# A minibinder for a HotDog ACOT-type domain

The surface this binder covers is an exposed strand edge, a helix beside it, and the loops around them. It belongs to a HotDog ACOT-type domain-containing protein from an Acidobacteriota bacterium. The 63-residue minibinder lays its first helix against the target helix and pairs its second strand with the exposed edge.

Target sequence: MANTGRDQRQMQESYVQMTQLVMPNDTNPYGTLSGGRLMHWIDIAGGISATRHSRQLVVTAAIDHIDFHAPIPEGYIVVLEALVTCSGRSSMEVKVDVAGEDPVTGKTSHTTTARLVYVAVENGVPVEVPDLIPTTPDEEATHERALYRRELRTEERGKAES

Starting binder: MKITIKTPNIMDLSEEEKEEFYEFISVVIEEAMEKGIDLAFSNGKPITEEDVEKLRKLIREER

The predicted pose of the binder on its target:
Amino acid sequence: MANTGRDQRQMQESYVQMTQLVMPNDTNPYGTLSGGRLMHWIDIAGGISATRHSRQLVVTAAIDHIDFHAPIPEGYIVVLEALVTCSGRSSMEVKVDVAGEDPVTGKTSHTTTARLVYVAVENGVPVEVPDLIPTTPDEEATHERALYRRELRTEERGKAES
Amino acid sequence: MKITIKTPNIMDLSEEEKEEFYEFISVVIEEAMEKGIDLAFSNGKPITEEDVEKLRKLIREER
């Protein structure tokens, strides 16, 4: 197909669930998951999500925001869920939600939300990605909030925040 | 409390350099997790060891 129009892909096709276990060598001196290791796992999960949307190689373009709730102890199960929430021409914003699961009780709790931007590339050059199609009311709401946040970032680039 | 971390241009980093950067800011991330503080990121002048230590102390003293 000559790409004469935008391909489309449903938001749900970008969904990723990635499961990890906090091993002793993943921890800081306090016995909880190190921040660097968590960021690495977040970046991997987000990259896979962006790959599923674009079916291209992707590179991390930016880390936007991380909302924290709680640290994750050694021995806990970590569940990362990633989803592309909006897209530009070659860029994809990915939300990654992180939960810690107590291996004894099975209880899970949300610990982190991260938002990252990925760019699809071919031979090192940005390439167009499909339009993102939300298909449920919840997905539509997620998409609209992501578009609003992107609009706010454009305004913030016009003036410094610190 | 809003905390913004200045990052290198992430697109310019190799995978190894990205991991090194994540490890470099690890303690700030961990303090933010402990306190439930949100972090924002923006491209700019690369954060230094002095900056990391200042942020760690600021976050720890939030309570």

Every structure here is a prediction, and every change in binding is computed from those structures rather than measured. Each design applies edits to the working design, the best-ranked binder so far, and is compared with it.

## The first helix and the paired strand

Binder Glu31, in the first helix, has no steady contact with the target. What does E31R do? Predicted affinity is lower, and the variant cannot be placed reliably on the target. The starting contacts do not explain this result.

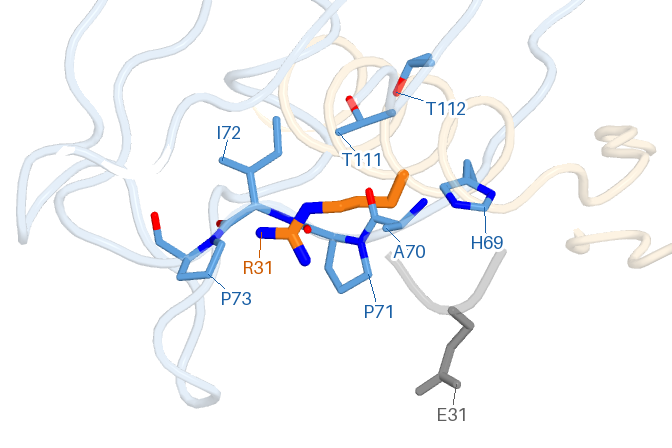
E31R is overlaid on the earlier pose near target His69, Ala70 and Pro71, with the old side chain gray, the new one orange and target residues blue. These views use one predicted model apiece and draw its polar contacts as dashes; the text counts only contacts that most of the models share.

Binder Met33, on the same helix, rests against target Leu38, Phe68 and Pro71. How does M33E fare? It is computed to be unfavorable, with no dependable bound arrangement. A likely reason is the cost of pressing a carboxylate against a nonpolar patch.

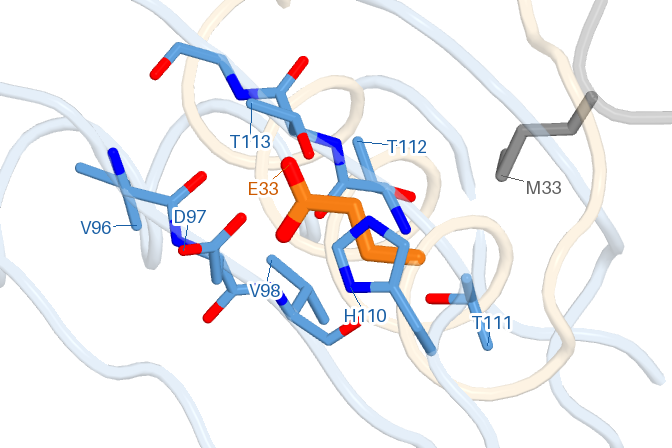
M33E is overlaid on the earlier pose, with target Val96, Asp97, Val98 and His110 among the residues drawn.

Binder Lys18 forms a salt bridge with target Asp43 and a hydrogen bond with target Thr60. On the binder's strand, Leu39 bonds through its backbone to target His65 and Ile66 and touches target Phe68. What follows from K18A/L39V? Predicted affinity is much lower, and the pose is uncertain. Alanine cannot make a salt bridge and valine has less reach than leucine, but this design alone cannot divide the cost.

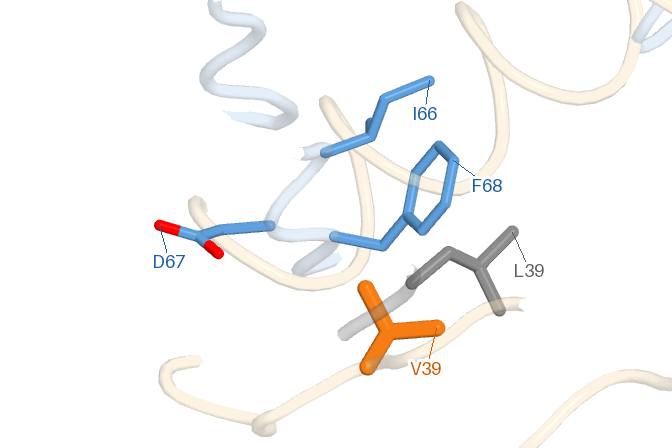
L39V is overlaid on the earlier pose beside target Ile66, Asp67 and Phe68.

What if L39V comes alone, shortening the side chain beside target Phe68? The edit is computed to be unfavorable, though less so than the pair, and again no trustworthy pose emerges. Valine probably fits this site less well, and the comparison suggests that losing binder Lys18 carries a further cost.

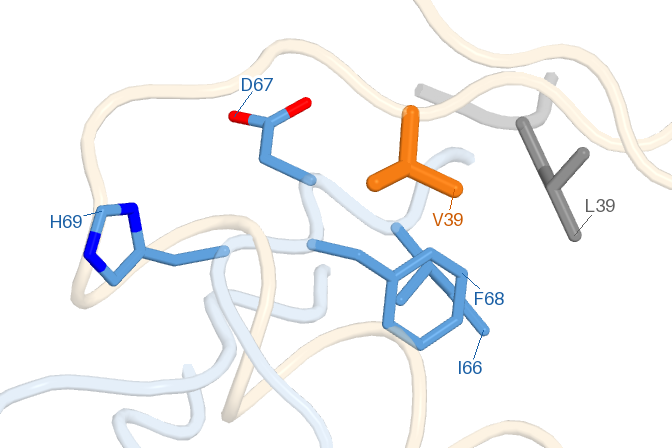
L39V alone is overlaid on the earlier pose beside target Ile66 through His69.

Binder Tyr22 lies against target Gly36, Met39, His40, Asp43 and Ile63 and hydrogen-bonds to that aspartate, while binder Ile47, in a loop, has no steady target partner. How does Y22L/I47V compare? Predicted affinity is far lower, with no reliable placement. Loss of the tyrosine's broad ring and hydroxyl is a plausible cause, although neither edit is tested alone.

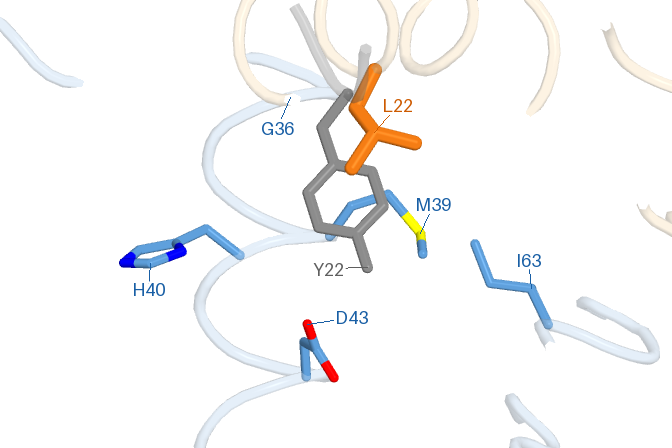
Y22L is overlaid on the earlier pose among target Gly36, Met39, His40, Asp43 and Ile63.

What happens with L39I, which changes the shape but not the size of the binder leucine touching target Phe68? It is computed to be unfavorable, and the bound geometry is unresolved. Isoleucine and valine both branch at the beta carbon, so the site may prefer leucine's branching farther from the backbone.

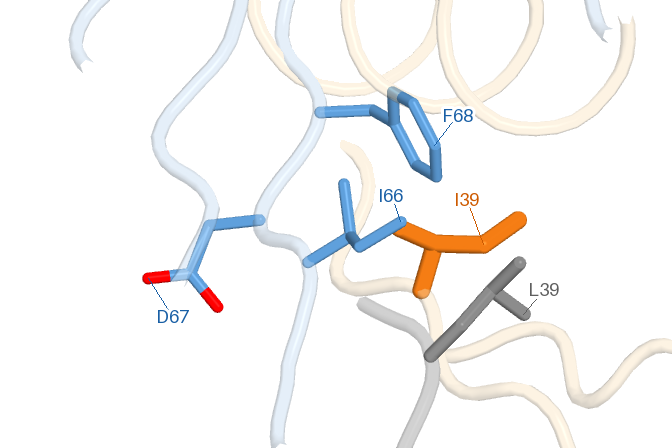
L39I is overlaid on the earlier pose next to target Ile66, Asp67 and Phe68.

M33F puts a ring where the binder's methionine meets target Leu38, Phe68 and Pro71. What is the effect? Predicted affinity is much lower, and no convincing complex results. Taken with M33E, this suggests that the patch suits a side chain that is slender and flexible as well as nonpolar. The starting binder is still the working design.

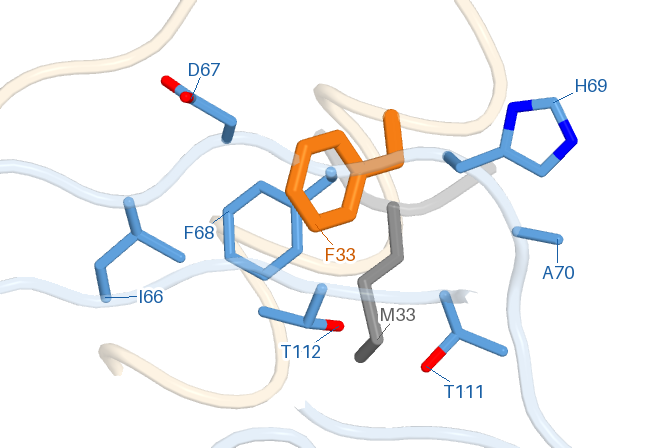
M33F is overlaid on the earlier pose near target Ile66, Phe68 and Ala70.

## The start of the target helix and the binder's loops

Binder Glu30 touches target Asn28, Ser34 and Gly35 and hydrogen-bonds to the glycine's backbone. What does shortening it with E30D do? Predicted affinity is much higher, and this becomes the working design.

Binder Asp30 keeps the backbone bond and adds a hydrogen bond to target Asn28. The pose shifts: binder Ile10 gains contact with target Ala61 and Ile63, including backbone pairing with the alanine, and binder Asp38 moves away from the like charge of target Asp67. Binder Ala32 and Met33 lose touch with target Phe68 and Leu38, respectively. The shorter side chain probably fits the start of the target helix better, letting the binder settle differently.

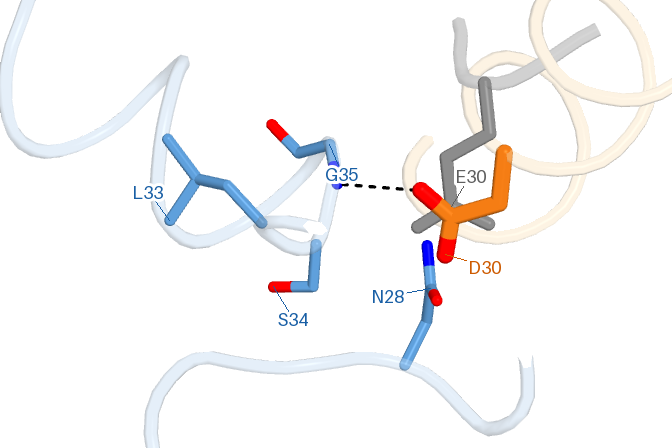
E30D is shown with target Asn28, Leu33, Ser34 and Gly35.

In this pose, the binder's loop residue Pro46 touches target Arg157 and bonds to it through the backbone, while Arg56 in the binder's second helix grazes target Gly124 and Val125. How does P46W/R56Y fare? The pair is computed to be strongly unfavorable. Neither new ring finds a steady partner, and as the pose moves, binder Lys45 and Thr48 also leave target Arg157. Losing this outlying patch or disturbing the binder's fold could be responsible.

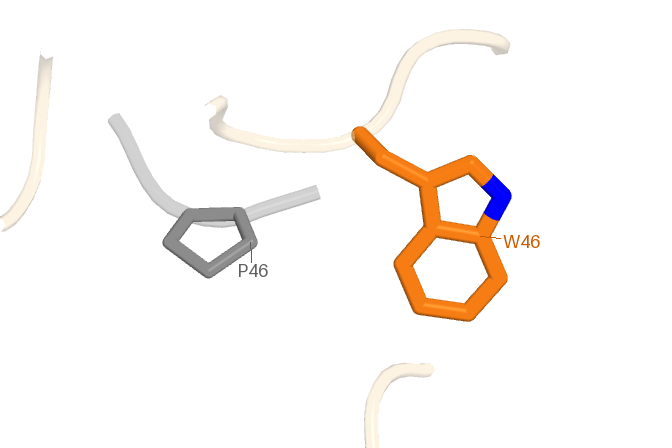
P46W is shown with the old binder laid onto the new pose and no target residue near enough to draw.

Binder Ile10 runs along target Thr60 through Ile63, pairing backbones with target Ala61, and Ala40 on the binder's strand touches target Asp67. What comes of I10L/A40Y? Predicted affinity is higher, so both edits join E30D in the working design.

Binder Leu10 covers the same stretch without the backbone bond, and binder Tyr40 lies against target His65. In the shifted pose, binder Met11 gains target Val59 and Val119 but loses its backbone bond to target Ala61. Binder Leu39 also loses a backbone bond, to target Phe68. Better packing along the target's strands may outweigh such losses, but neither edit can be credited alone.

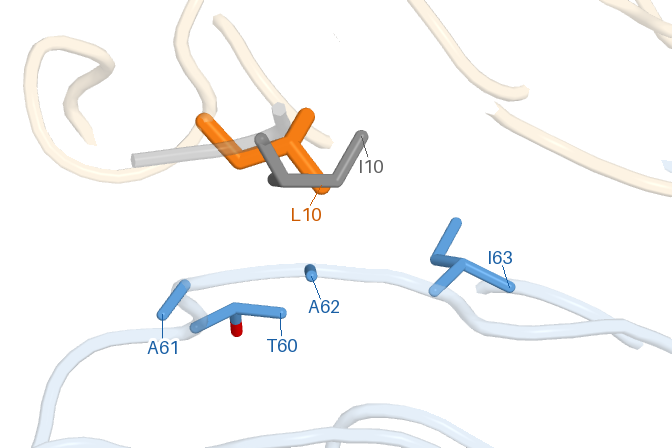
I10L is shown along target Thr60, Ala61, Ala62 and Ile63.

## The strand edge and its neighbors

Binder Glu31 now touches and hydrogen-bonds to target Tyr30, while binder Leu39 pairs with target Ile66 and contacts target Phe68. What does E31Q/L39I do? Predicted affinity is far lower. Binder Gln31 keeps the hydrogen bond, but the pose moves and binder Ile39 pairs its backbone with target Phe68 instead. Binder Ile29 and Ala32 lose target Met39 and Phe68, respectively, although binder Leu10 and Met11 gain backbone bonds to target Ala61. The result fits the earlier cost of L39I, leaving the share of E31Q unknown.

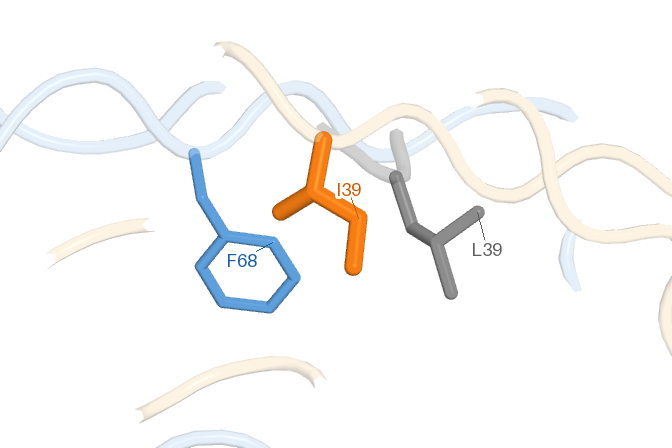
L39I is shown beside target Phe68, with the old binder laid onto the new pose.

Binder Met33 sits against target Phe68 and Pro71, and binder Phe41 covers target Ile63 and Ile66 while pairing backbones with target Asp64. How does M33H/F41W compare? It is computed to be strongly unfavorable, and its placement is uncertain. Histidine is more rigid and polar than methionine, and tryptophan is bulkier than phenylalanine, so either could spoil the fit.

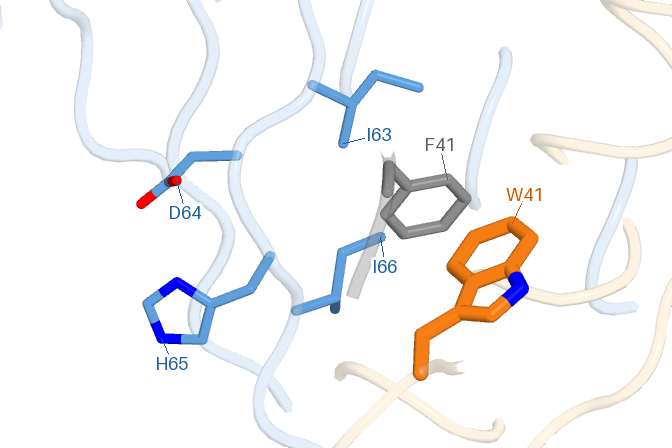
F41W is overlaid on the earlier pose along target Ile63, Asp64, His65 and Ile66.

Binder Met11 contacts target Val59, Ala61 and Val119 and pairs backbones with target Thr60. What of M11Y/F41L, which also replaces the ring over target Ile63 and Ile66? Predicted affinity is lower. Binder Tyr11 keeps the same packing partners, and binder Leu41 adds target Met39 and Phe68, but their backbone bonds move to target Ala61 and Ile66, respectively. On the binder's helix, Ile29, Glu31 and Ala32 lose interactions, which may outweigh the gains elsewhere.

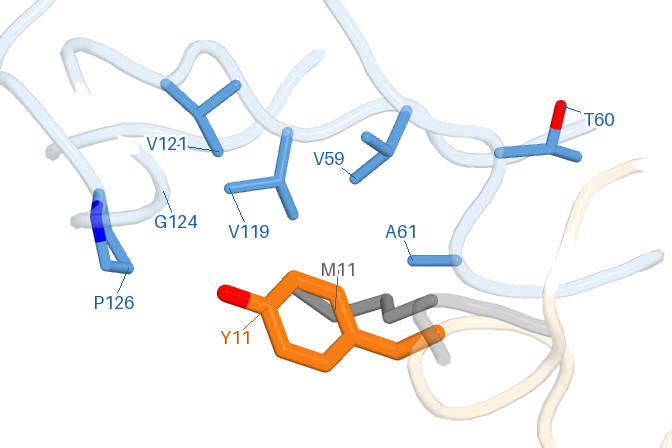
M11Y is shown with target Val59, Thr60, Ala61 and Val119.

## The helix face and the loop before it

Binder Ser26 hydrogen-bonds to the backbone of target Gly36, and binder Met33 touches target Phe68 and Pro71. What results from S26E/M33E? The pair is computed to be highly unfavorable. Binder Glu26 touches target Ser34 and Gly36 without that hydrogen bond, while binder Glu33 keeps methionine's neighbors. The lost bond and a charge against nonpolar surface probably both matter: keeping the same neighbors does not ensure suitable chemistry.

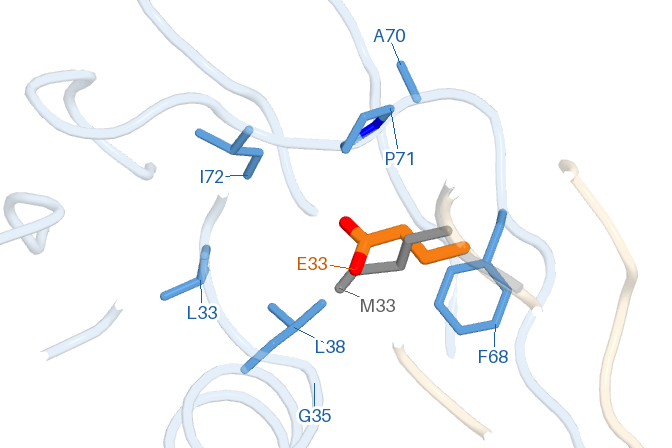
M33E is shown near target Leu38, Phe68, Ala70 and Pro71.

What does M11N do where the binder's methionine meets target Val59, Ala61 and Val119? Predicted affinity is much lower. Binder Asn11 retains target Val59 and the backbone bond to target Thr60 but loses the other partners. Binder Leu10 also loses target Ala61, and binder Met33 loses target Pro71. A short polar amide seems unable to cover this hydrophobic patch.

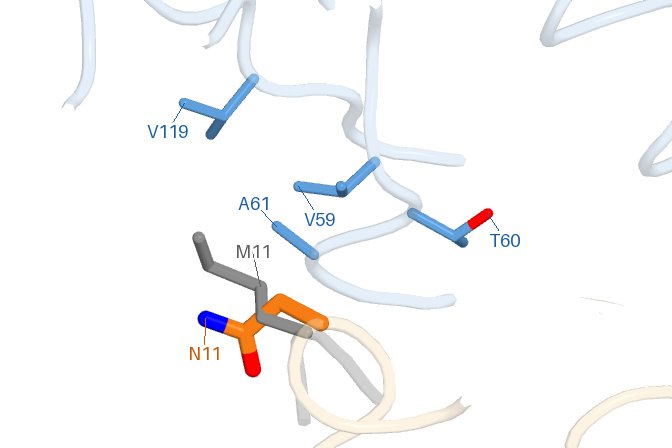
M11N is shown beside target Val59, Thr60, Ala61 and Val119.

Binder Leu10 lines target Thr60 through Ile63, and binder Asp30 hydrogen-bonds to target Asn28 and the backbone of target Gly35. How does L10K/D30L fare? It is computed to be strongly unfavorable, with no well-defined pose. Lysine brings charge to a largely nonpolar stretch, and leucine's side chain cannot hydrogen-bond, so either edit could account for the drop.

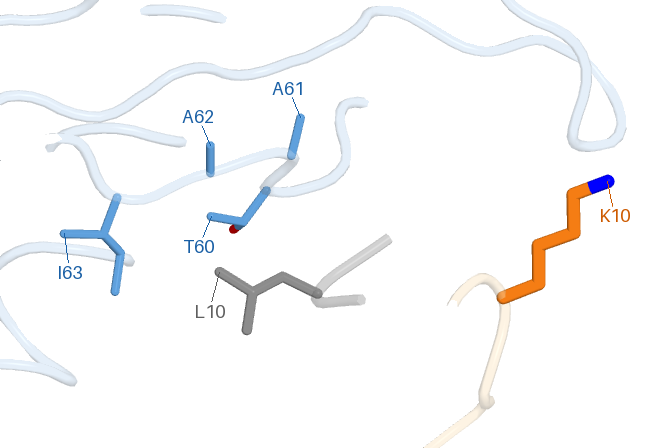
L10K is overlaid on the earlier pose along target Thr60 through Ile63.

S26T/D30N alters the binder serine bonded to target Gly36 and the binder aspartate bonded to target Asn28 and Gly35. What is the effect? Predicted affinity is about the same, and the working design stays as it is. Both new side chains keep those hydrogen bonds, binder Thr26 adds packing against target Gly36, and binder Glu34 gains a bond to target Thr32. Size and hydrogen bonding may matter more than charge at binder position 30, though the two edits could offset each other.

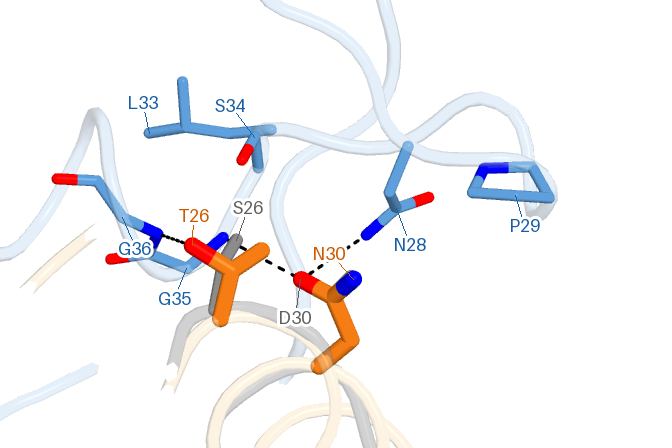
S26T/D30N is shown with target Asn28, Ser34, Gly35 and Gly36.

## The whole interface

The best design overall carries I10L/E30D/A40Y. Its predicted affinity is much higher than that of the starting binder, and its interface is modelled with confidence.

Final binder: MKITIKTPNLMDLSEEEKEEFYEFISVVIDEAMEKGIDLYFSNGKPITEEDVEKLRKLIREER

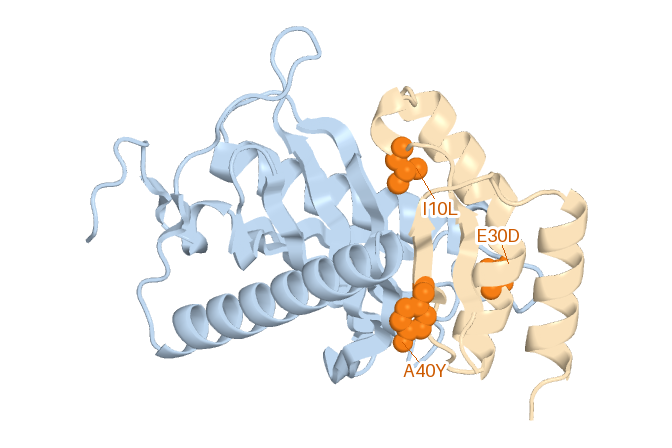
The final complex is shown with the target pale blue, the binder pale orange and the side chains changed by I10L/E30D/A40Y as orange spheres.

Along the target helix, the predictions favor short hydrogen-bonding side chains near target Gly35 and Gly36: Ser26 and Asp30 on the binder, or threonine and asparagine together. They also support keeping binder Lys18 and Tyr22 as partners for target Asp43, though that evidence comes from paired edits.

Along the target's strands, they favor backbone pairing backed by nonpolar packing from binder Leu10, Met11, Leu39 and Phe41, with binder Tyr40 over target His65. Beside target Phe68 and Pro71, they prefer a flexible methionine at binder position 33.

On the binder, the predictions argue against charge or a ring at position 33, beta branching at 39, a short polar side chain at 11, the longer glutamate at 30 and arginine at 31.